The target is the bacterial ribosomal silencing factor RsfS: MEPLLAILREAVDEKKAIDPVVLDLKNISSITDYFLICSGKTGVQVRSIVDNIMDKLSEAGIEQPSKEGYPEARWILLDFGNVVVHVMQETDREFYGLENLWHDAKLLN

The starting binder is an antibody Fv, with its heavy and light chains each numbered sequentially: VH: QVQLVQSGAEVKKPGASVKVSCKGSGYTSLVFIVHWVRQAPGQRLEWIGEINFLNGAAKYNQKFKGRVTLTVDISASTAYMELSSLRSEDTAVYYCARGSEYLSIFNLGIWGQGTLVTVSS VL: DVVMTQSPLSLPVTPGEPASISCRSSQSLLNDAGNNNLNWYLQKPGQSPQLLIYGASNRASGVPDRFSGSGSGTDFTLKISRVEAEDVGVYYCMQNFEYPYTFGQGTKVEIK

Computed backbone of the complex, before any changes:
């Protein structure tokens, strides 16, 4: 798990993802252990962040998850099971406020 | 597989309210948008609004603003649409829909079976 | 609101023939990432709508390859290369680019 998160954090940072956060949901949610949430200013940047994640996974020999929302590039989800990655446009991130739902979650960085 | 099962048909008088439920099952992620769409007899489909299942953030078609309330109950895996101040022209089949796991969460890829709401005096 | 206009509104076809349905939007549906936010749905008699095409040209899972979508910006087309009896119903285009999401009038495809 830590190796996957390290790959994901590096990939989003390389593409200048805005305000990347990792939420530790262990002992709070039964669905997943972590969210990685970040944003881009445009759909092009959102796709670029996701493309770099997929490139890093390929380089590491890690099976790639399906990409939900890739064409629209408003909110793309990558579901690894124990980690779910959310790459959102800033306006959608602000409106839907996903990270504010779990104010008991531990913030990791 | 992902399924959406809606509550049964309703008959209401003008001025009443109706609350339609949409229960989901078979999904692996709780991060999705539930859309509501209606279809009056012989009419085109009409988008009512959407709600984020996790946090209850909603957007409404302004045509229905003030009369429609969308809510969610995460523990019951159920979304609700409540329409108030019913009129005869609100007679329609009401659908819930959501994105499939391989499409955008803003898409309408998976549909409930529909709920007929009849408003008659 | 974005206005979606379909033509024809009624389309009688003979099985085995091709069919073509046009959809025009009152504004461009092309986003900055190159996606056309245009979907096609089929509502068979007595059934809920089902997604056929998303992003103007991508077939949804389980949709036969006789269905294809094309177009960009404001003008879109759904084609059925060989109409089958199970293809009867009403076809709708929908835009999911701007709120509120809006549908076309529908095109009723019938065997005749």
């Amino acid at each position: 798990m830590e190796p996957l998160l390290a790959i994901l954090r590096e990939a989003v940072d390389e593409k200048k993802a805005i305000d990347p956060v990792v939420l530790d949901l262990k002992n709070i949610s039964s669905i997943t252990d972590y969210f990685l949430i970040c944003s881009g200013k445009t759909g092009v940047q959102v796709r670029s962040i996701v493309d770099n994640i997929m490139d890093k996974l390929s380089e590491a020999g890690i099976e790639q998850p399906s990409k939900e929302g890739y064409p629209e590039a408003r909110w793309i989800l990558l579901d690894f099971g124990n980690v779910v990655v959310h790459v959102m446009q800033e306006t959608d991130r602000e409106f839907y406020g996903l990270e504010n739902l779990w104010h008991d979650a531990k913030l990791l960085n | 597989q992902v399924q959406l099962v809606q509550s049964g048909a309703e008959v209401k008088k003008p001025g009443a309210s109706v609350k339609v439920s949409c229960k989901g099952s078979g999904y692996t992620s709780l991060v999705f948008i539930v859309h509501w769409v209606r279809q009056a007899p012989g009419q085109r489909l009409e988008w009512i609004g959407e709600i984020n299942f996790l946090n209850g953030a909603a957007k409404y078609n302004q045509k229905f603003k003030g009369r429609v309330t969308l809510t969610v109950d995460i523990s019951a895996s159920t979304a609700y649409m409540e329409l108030s101040s019913l009129r005869s022209e609100d007679t329609a089949v009401y659908y819930c829909a959501r994105g499939s796991e391989y499409l955008s969460i803003f898409n309408l890829g998976i549909w409930g079976q529909g709920t007929l709401v009849t408003v008659s005096s | 609101d974005v206005v979606m206009t379909q033509s024809p509104l009624s389309l009688p076809v003979t099985p085995g023939e091709p069919a073509s349905i046009s959809c025009r939007s009152s504004q461009s549906l092309l986003n900055d990432a190159g996606n056309n936010n245009l979907n096609w749905y089929l509502q068979k008699p007595g059934q809920s709508p089902q997604l056929l095409i998303y992003g103007a040209s991508n077939r949804a899972s389980g949709v036969p390859d006789r269905f294809s979508g094309s177009g960009s910006g404001t003008d879109f087309t759904l084609k059925i290369s060989r109409v089958e009896a199970e293809d009867v119903g009403v076809y709708y285009c929908m835009q999911n680019f701007e709120y509120p999401y809006t549908f076309g009038q529908g095109t009723k495809v019938e065997i005749k």

All structures and binding effects described here are computed predictions, not measurements.

Does changing light Asp32 to Asn improve predicted binding, or is it a liability? The aspartate, in CDR-L1, hydrogen bonds to the backbone of target Gly43 and Val44.

Result: It's predicted to be a serious liability. The model no longer places the binder with confidence. These target residues begin a helix, where exposed backbone NH groups often welcome a negative charge, so a neutral amide is probably a poor substitute despite its similar shape.

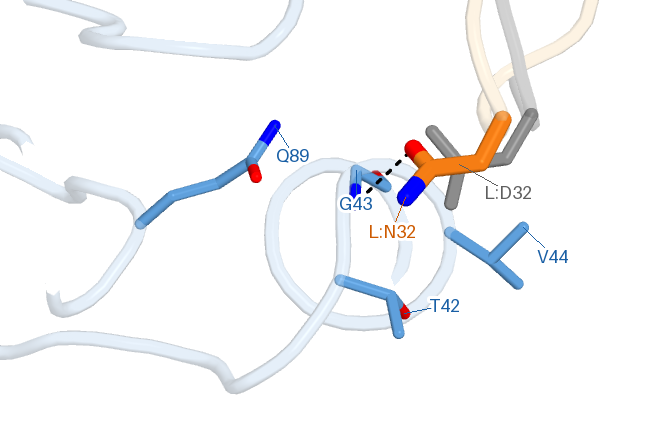
Light Asp32 to Asn near target Gly43 and Val44, with the old side chain in gray, the new one in orange and target residues in blue. Each close-up shows one of several predicted models, with close polar atoms joined by dashes; the text goes by what most predictions agree on, which may be fewer bonds.

Would the heavy Val31 to Trp variant hurt the binder's modelled grip? This CDR-H1 valine rests against target Trp75, Leu77 and His86, all on strands.

Result: No, predicted binding holds about steady, and valine stays. Tryptophan keeps target Leu77 and His86, loses Trp75 and reaches Ile31, Phe35 and Trp102. There seems to be room for a large ring here, but no net reward.

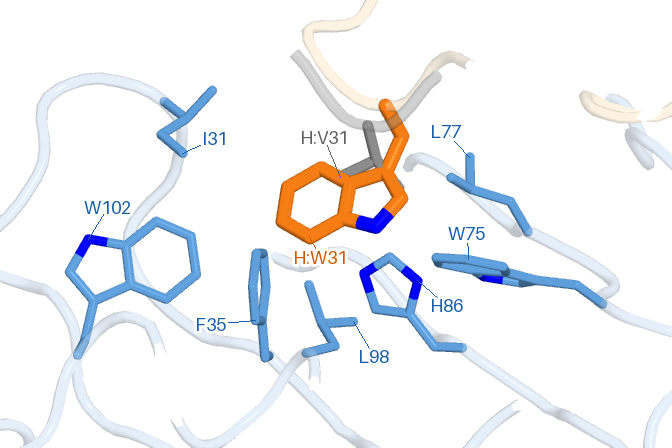
Heavy Val31 to Trp among target Ile31, Phe35, Trp75, Leu77, His86 and Trp102.

Does the light Asn31 to Ser substitution tend to improve or spoil predicted binding? The asparagine, in CDR-L1, hydrogen bonds to the backbone of target Glu72.

Result: It tends to spoil it in the prediction. No reliable pose emerges, but serine may simply be too short to reach the same backbone partner.

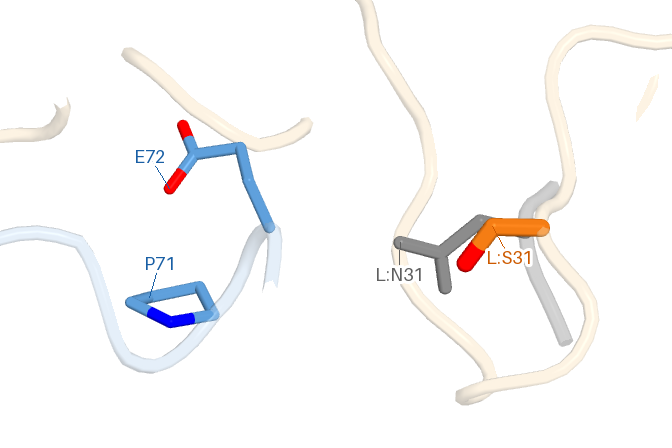
Light Asn31 to Ser beside target Pro71 and Glu72.

Is light Asn37 to Phe an improvement or a liability? This CDR-L1 asparagine only grazes target Glu72.

Result: It's a major predicted liability, and the binder's placement becomes uncertain. So faint a contact hardly explains the loss, though a rigid ring might crowd the neighboring loops.

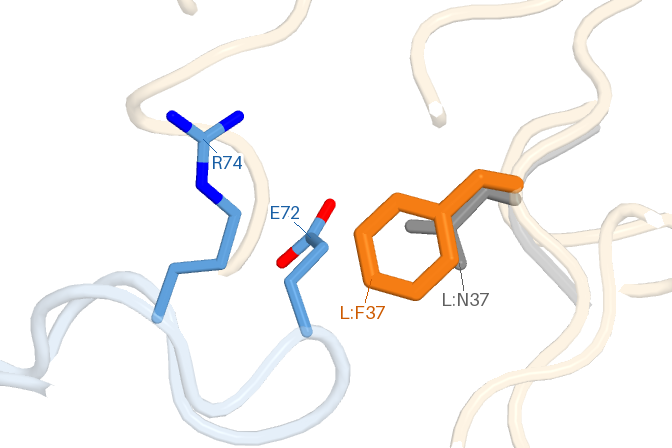
Light Asn37 to Phe with target Glu72 and Arg74.

Would heavy Glu50 to Trp loosen the predicted hold on the target? The glutamate, in CDR-H2, forms a hydrogen bond with target Tyr96.

Result: Yes, binding is expected to weaken sharply. The model finds no convincing way to seat this variant. A carboxylate is a good acceptor for a tyrosine hydroxyl, and the bulky indole probably fails both to replace it and to fit its space.

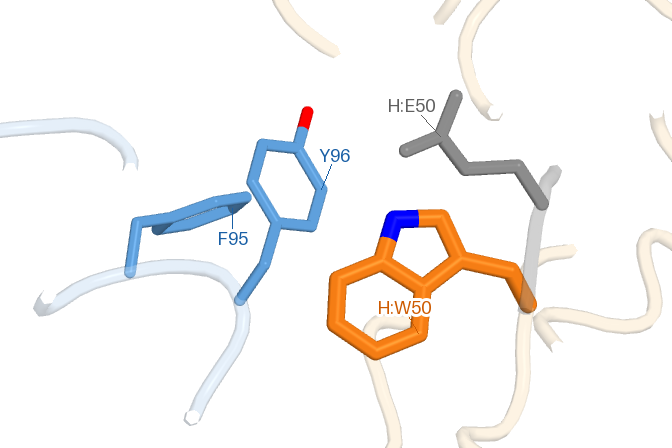
Heavy Glu50 to Trp near target Phe95 and Tyr96.

Does heavy Leu30 to Gly tend to help or harm modelled binding? This CDR-H1 leucine lies against Ile31 in a target loop.

Result: It harms predicted binding badly, leaving no trustworthy pose. Glycine removes a hydrophobic side chain and makes the backbone more flexible, and either could contribute.

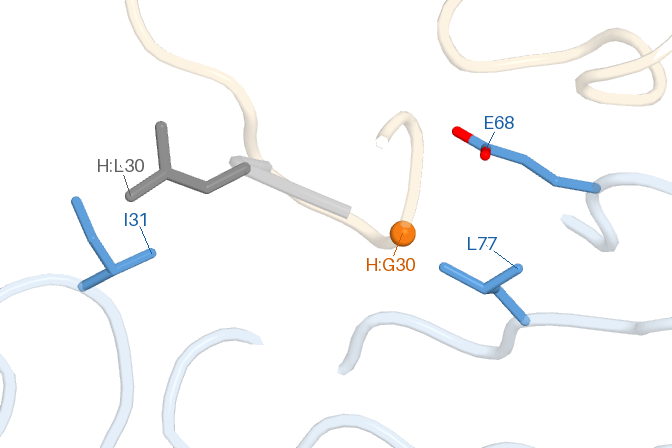
Heavy Leu30 to Gly, laid onto the earlier design's pose, with target Ile31, Glu68 and Leu77.

Does heavy Ser104 to Leu improve the design, or is it a liability? The CDR-H3 serine sits against target Glu72 and hydrogen bonds to it.

Result: It's a large liability in the prediction. The binding arrangement becomes unclear. Leucine has no hydroxyl to offer, and it would likely press a greasy group against a charge that needs polar partners.

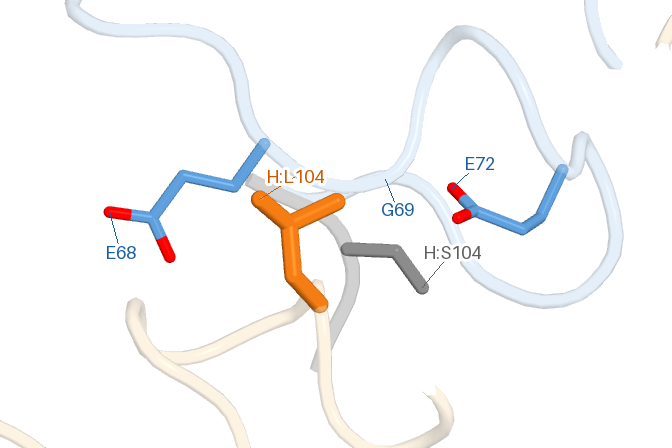
Heavy Ser104 to Leu near target Glu68, Gly69 and Glu72.

Would heavy Tyr102 to Gly hurt the modelled grip? In the starting design, still the running best, this CDR-H3 tyrosine leans on target Ser66.

Result: No, it is predicted to improve it greatly, and the variant becomes the running best. The glycine backbone hydrogen bonds to target Glu68, and heavy Leu103 gains a backbone-to-backbone hydrogen bond with target Gly69. Heavy Ser104 gives up its packing against target Glu72. Losing the ring, or gaining glycine's flexibility, plausibly lets the loop bring its main chain closer to the target.

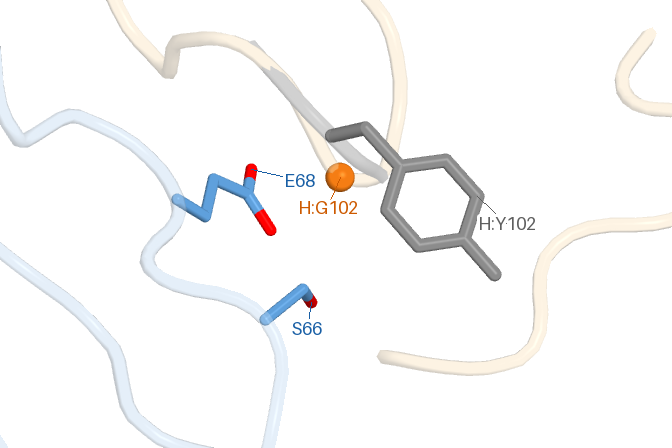
Heavy Tyr102 to Gly with target Ser66 and Glu68.

Is light Asp32 to Trp likely to improve or spoil computed binding? In the running best, the aspartate touches target Gly43 and hydrogen bonds to the backbone there and at Val44.

Result: It spoils computed binding severely, and no pose is dependable. Since a near match in shape and a big aromatic both fare badly, the missing negative charge is the likeliest common cause.

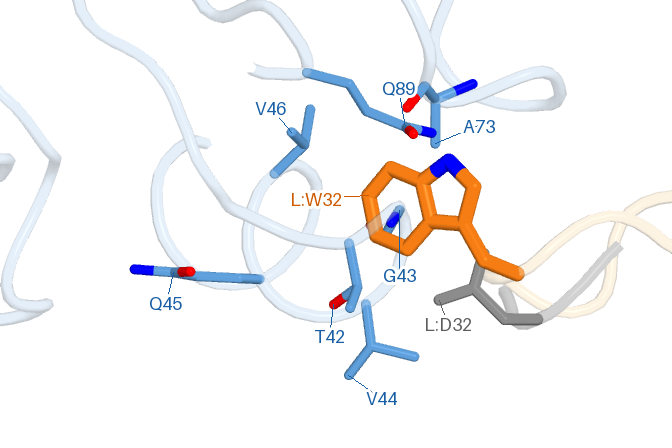
Light Asp32 to Trp, laid onto the earlier design's pose, near target Thr42, Gly43, Val44 and Gln89.

Is heavy Leu103 to Gly a gain or a liability? This CDR-H3 residue meets target Gly69 through a hydrogen bond between their backbones.

Result: Neither; it's predicted to be neutral, and leucine stays. The hydrogen bond survives, although heavy Ala57 loses touch with target Phe95. A contact made by the main chain apparently has little need of this side chain.

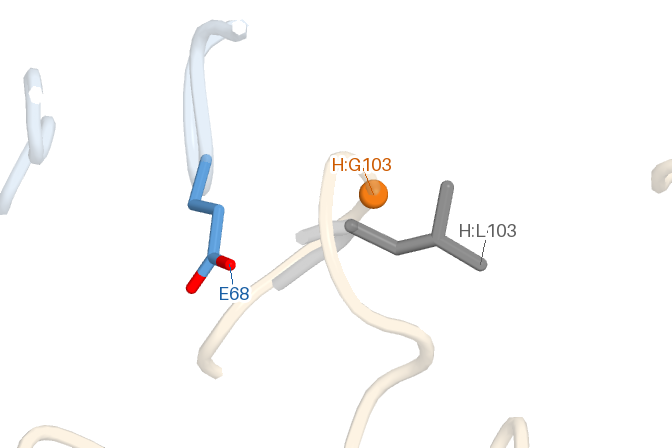
Heavy Leu103 to Gly beside target Glu68.

Would heavy Lys59 to Trp weaken the predicted hold? The CDR-H2 lysine lies against target Phe95, with its positive charge close to that of target Arg74.

Result: Yes, binding is expected to weaken. Tryptophan removes the pairing of like charges and still touches target Phe95, but heavy Ala57 loses its contact with that ring. The bulkier residue may disturb local packing enough to outweigh any electrostatic relief.

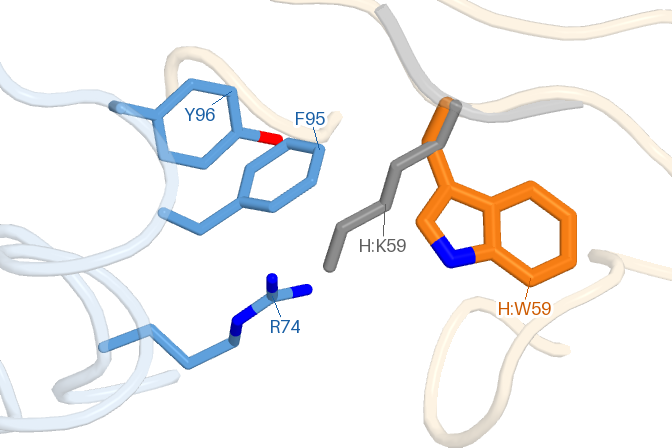
Heavy Lys59 to Trp with target Arg74, Phe95 and Tyr96.

Does heavy Val31 to Gly tend to strengthen or spoil modelled binding? The valine covers target Trp75, Leu77 and His86.

Result: It tends to spoil it in the model. Glycine makes no lasting contact, and neighboring heavy Phe32 takes up target Trp75 and His86 without making good the loss. Given that tryptophan is tolerated, this position seems to need hydrophobic bulk more than a particular shape.

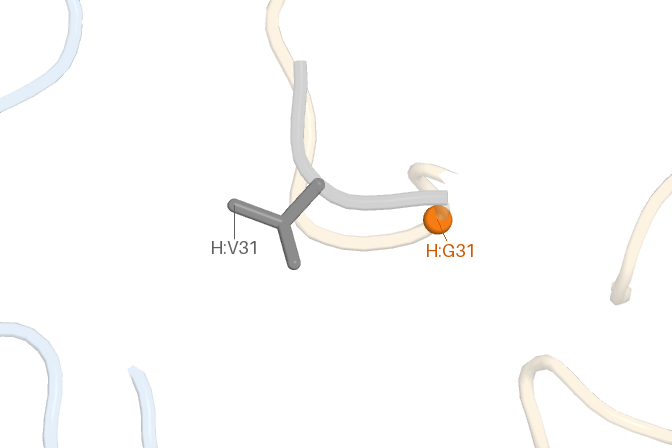
Heavy Val31 to Gly, with the old binder laid onto the new pose and no target residue near enough to draw.

Does light Asn35 to Tyr improve predicted binding, or is it a liability? This CDR-L1 asparagine touches target Pro71.

Result: It improves predicted binding and joins heavy Gly102 in the running best. Tyrosine lies across target Pro71 and Glu72, while light Ala33 stops packing against target Arg47 but keeps its hydrogen bond there. Aromatic rings often sit well on proline, which may explain the gain.

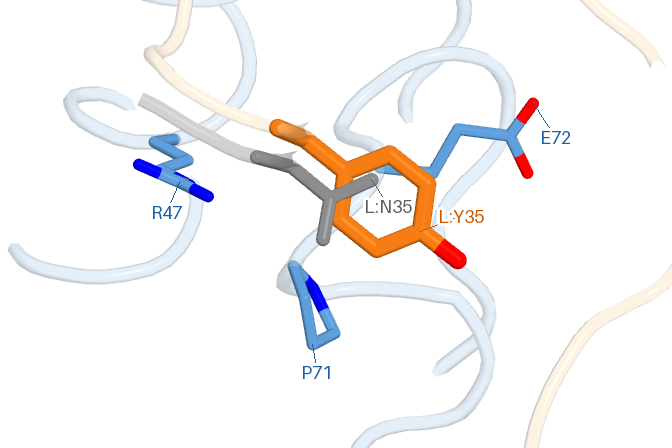
Light Asn35 to Tyr near target Arg47, Pro71 and Glu72.

Would light Asn37 to Leu hurt the computed grip? The asparagine still makes only glancing contact with target Glu72.

Result: Yes, it is predicted to weaken binding greatly. Leucine does pack against target Glu72, but that puts a nonpolar group beside an acidic residue. With phenylalanine also faring badly, the position appears to want something small and polar.

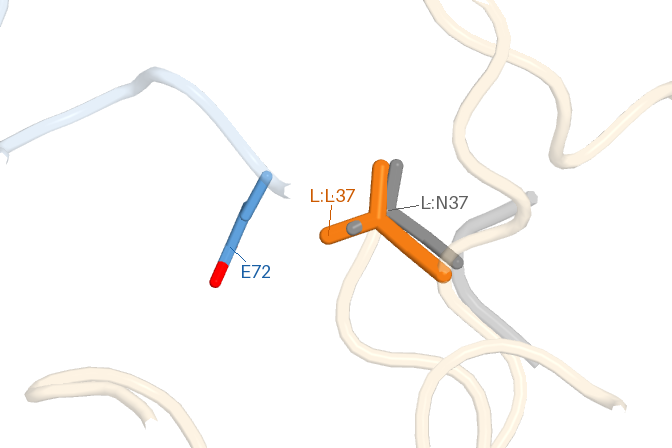
Light Asn37 to Leu beside target Glu72.

Is light Ala33 to Trp expected to improve binding or spoil it? The CDR-L1 alanine nestles against target Gly43, and its backbone hydrogen bonds to target Arg47.

Result: It is expected to spoil it badly. Tryptophan touches target Gly43, Val44, Arg47 and the stretch from Tyr70 to Ala73. However, the backbone hydrogen bond disappears, and heavy Ile105 loses a contact with target Leu77. The ring may act as a wedge, touching more surface while displacing better interactions.

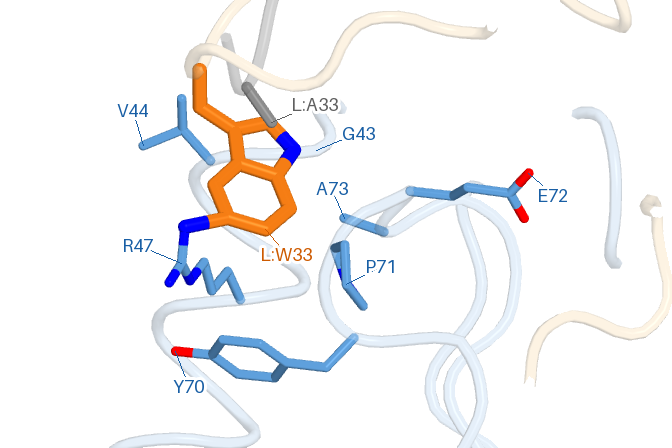
Light Ala33 to Trp among target Gly43, Val44, Arg47 and Tyr70 through Ala73.

Is heavy Asn52 to Leu an asset or a liability? This CDR-H2 asparagine rests on target Tyr96.

Result: It's a large predicted gain, and it is carried into the running best. Leucine keeps target Tyr96 and adds Trp75, although heavy Ile105 loses contact with target Leu77. Similar in size to asparagine but nonpolar, leucine probably suits these aromatic neighbors better and costs less to remove from water.

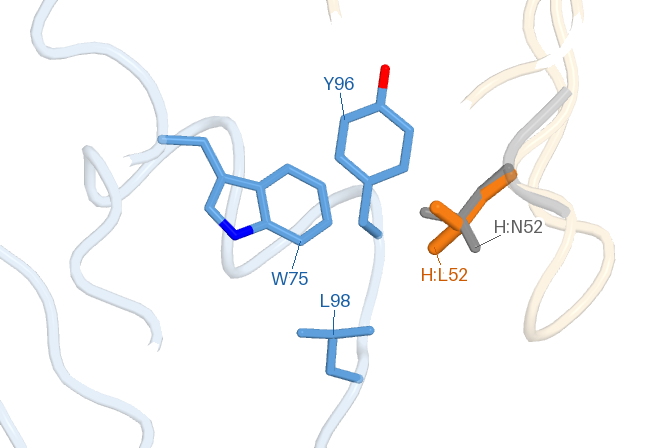
Heavy Asn52 to Leu with target Trp75, Tyr96 and Leu98.

Would heavy Leu30 to Phe loosen the modelled hold? The leucine contacts target Ile31.

Result: No, predicted binding stays about level, and leucine is kept. Phenylalanine retains target Ile31 and also reaches Phe35. Set beside the glycine variant, this suggests that a hydrophobic side chain matters here and that leucine is already enough.

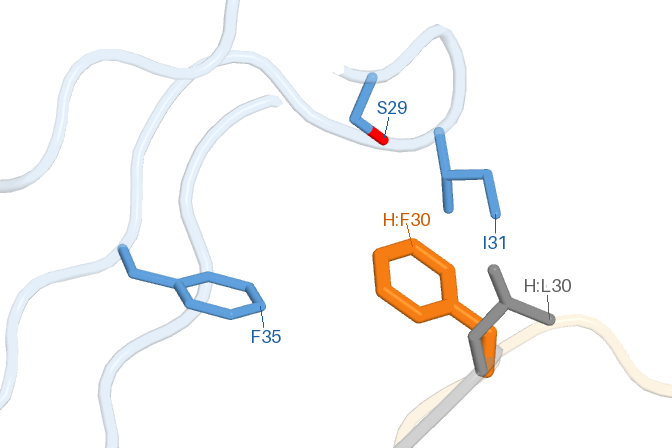
Heavy Leu30 to Phe near target Ser29, Ile31 and Phe35.

The best design overall combines heavy Tyr102 to Gly, light Asn35 to Tyr and heavy Asn52 to Leu. It has a confidently modelled interface and is predicted to bind far better than the start: VH: QVQLVQSGAEVKKPGASVKVSCKGSGYTSLVFIVHWVRQAPGQRLEWIGEILFLNGAAKYNQKFKGRVTLTVDISASTAYMELSSLRSEDTAVYYCARGSEGLSIFNLGIWGQGTLVTVSS VL: DVVMTQSPLSLPVTPGEPASISCRSSQSLLNDAGYNNLNWYLQKPGQSPQLLIYGASNRASGVPDRFSGSGSGTDFTLKISRVEAEDVGVYYCMQNFEYPYTFGQGTKVEIK

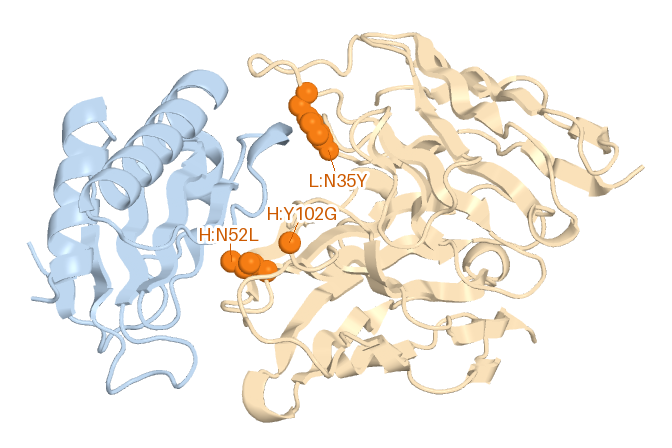
The whole final complex, with the target in pale blue, the binder in pale orange and side chains that differ from the start as orange spheres.

Against RsfS, the predictions favor a heavy chain that covers the target's hydrophobic surface around Ile31, Trp75, Leu77 and Tyr96. Heavy Leu30, Val31 and Leu52 supply medium-sized nonpolar side chains, and larger rings at heavy 30 or 31 bring no clear benefit. Heavy Ile33, Leu54, Ile105 and Phe106 also pack against the target, though no variant tests them. Heavy Glu50 provides a polar partner for target Tyr96.

Around the target's Gly43, Val44 and Glu72, the predictions favor compact side chains and well-placed hydrogen bonds. That means a negative charge at light 32, a small alanine at light 33, asparagine at light 31 and 37, and serine at heavy 104. An aromatic ring is welcome at light 35, over target Pro71. Glycine is strongly preferred to tyrosine at heavy 102, although the backbone hydrogen bonds that first accompany it are not evident in the final complex and may not be the whole explanation.

The predictions argue against stripping heavy 30 or 31 down to glycine, neutralizing light Asp32, shortening light Asn31, putting hydrophobic residues at light 37 or heavy 104, and forcing tryptophan into light 33, heavy 50 or heavy 59. On this surface, they favor matching the local chemistry and space over simply touching more of the target.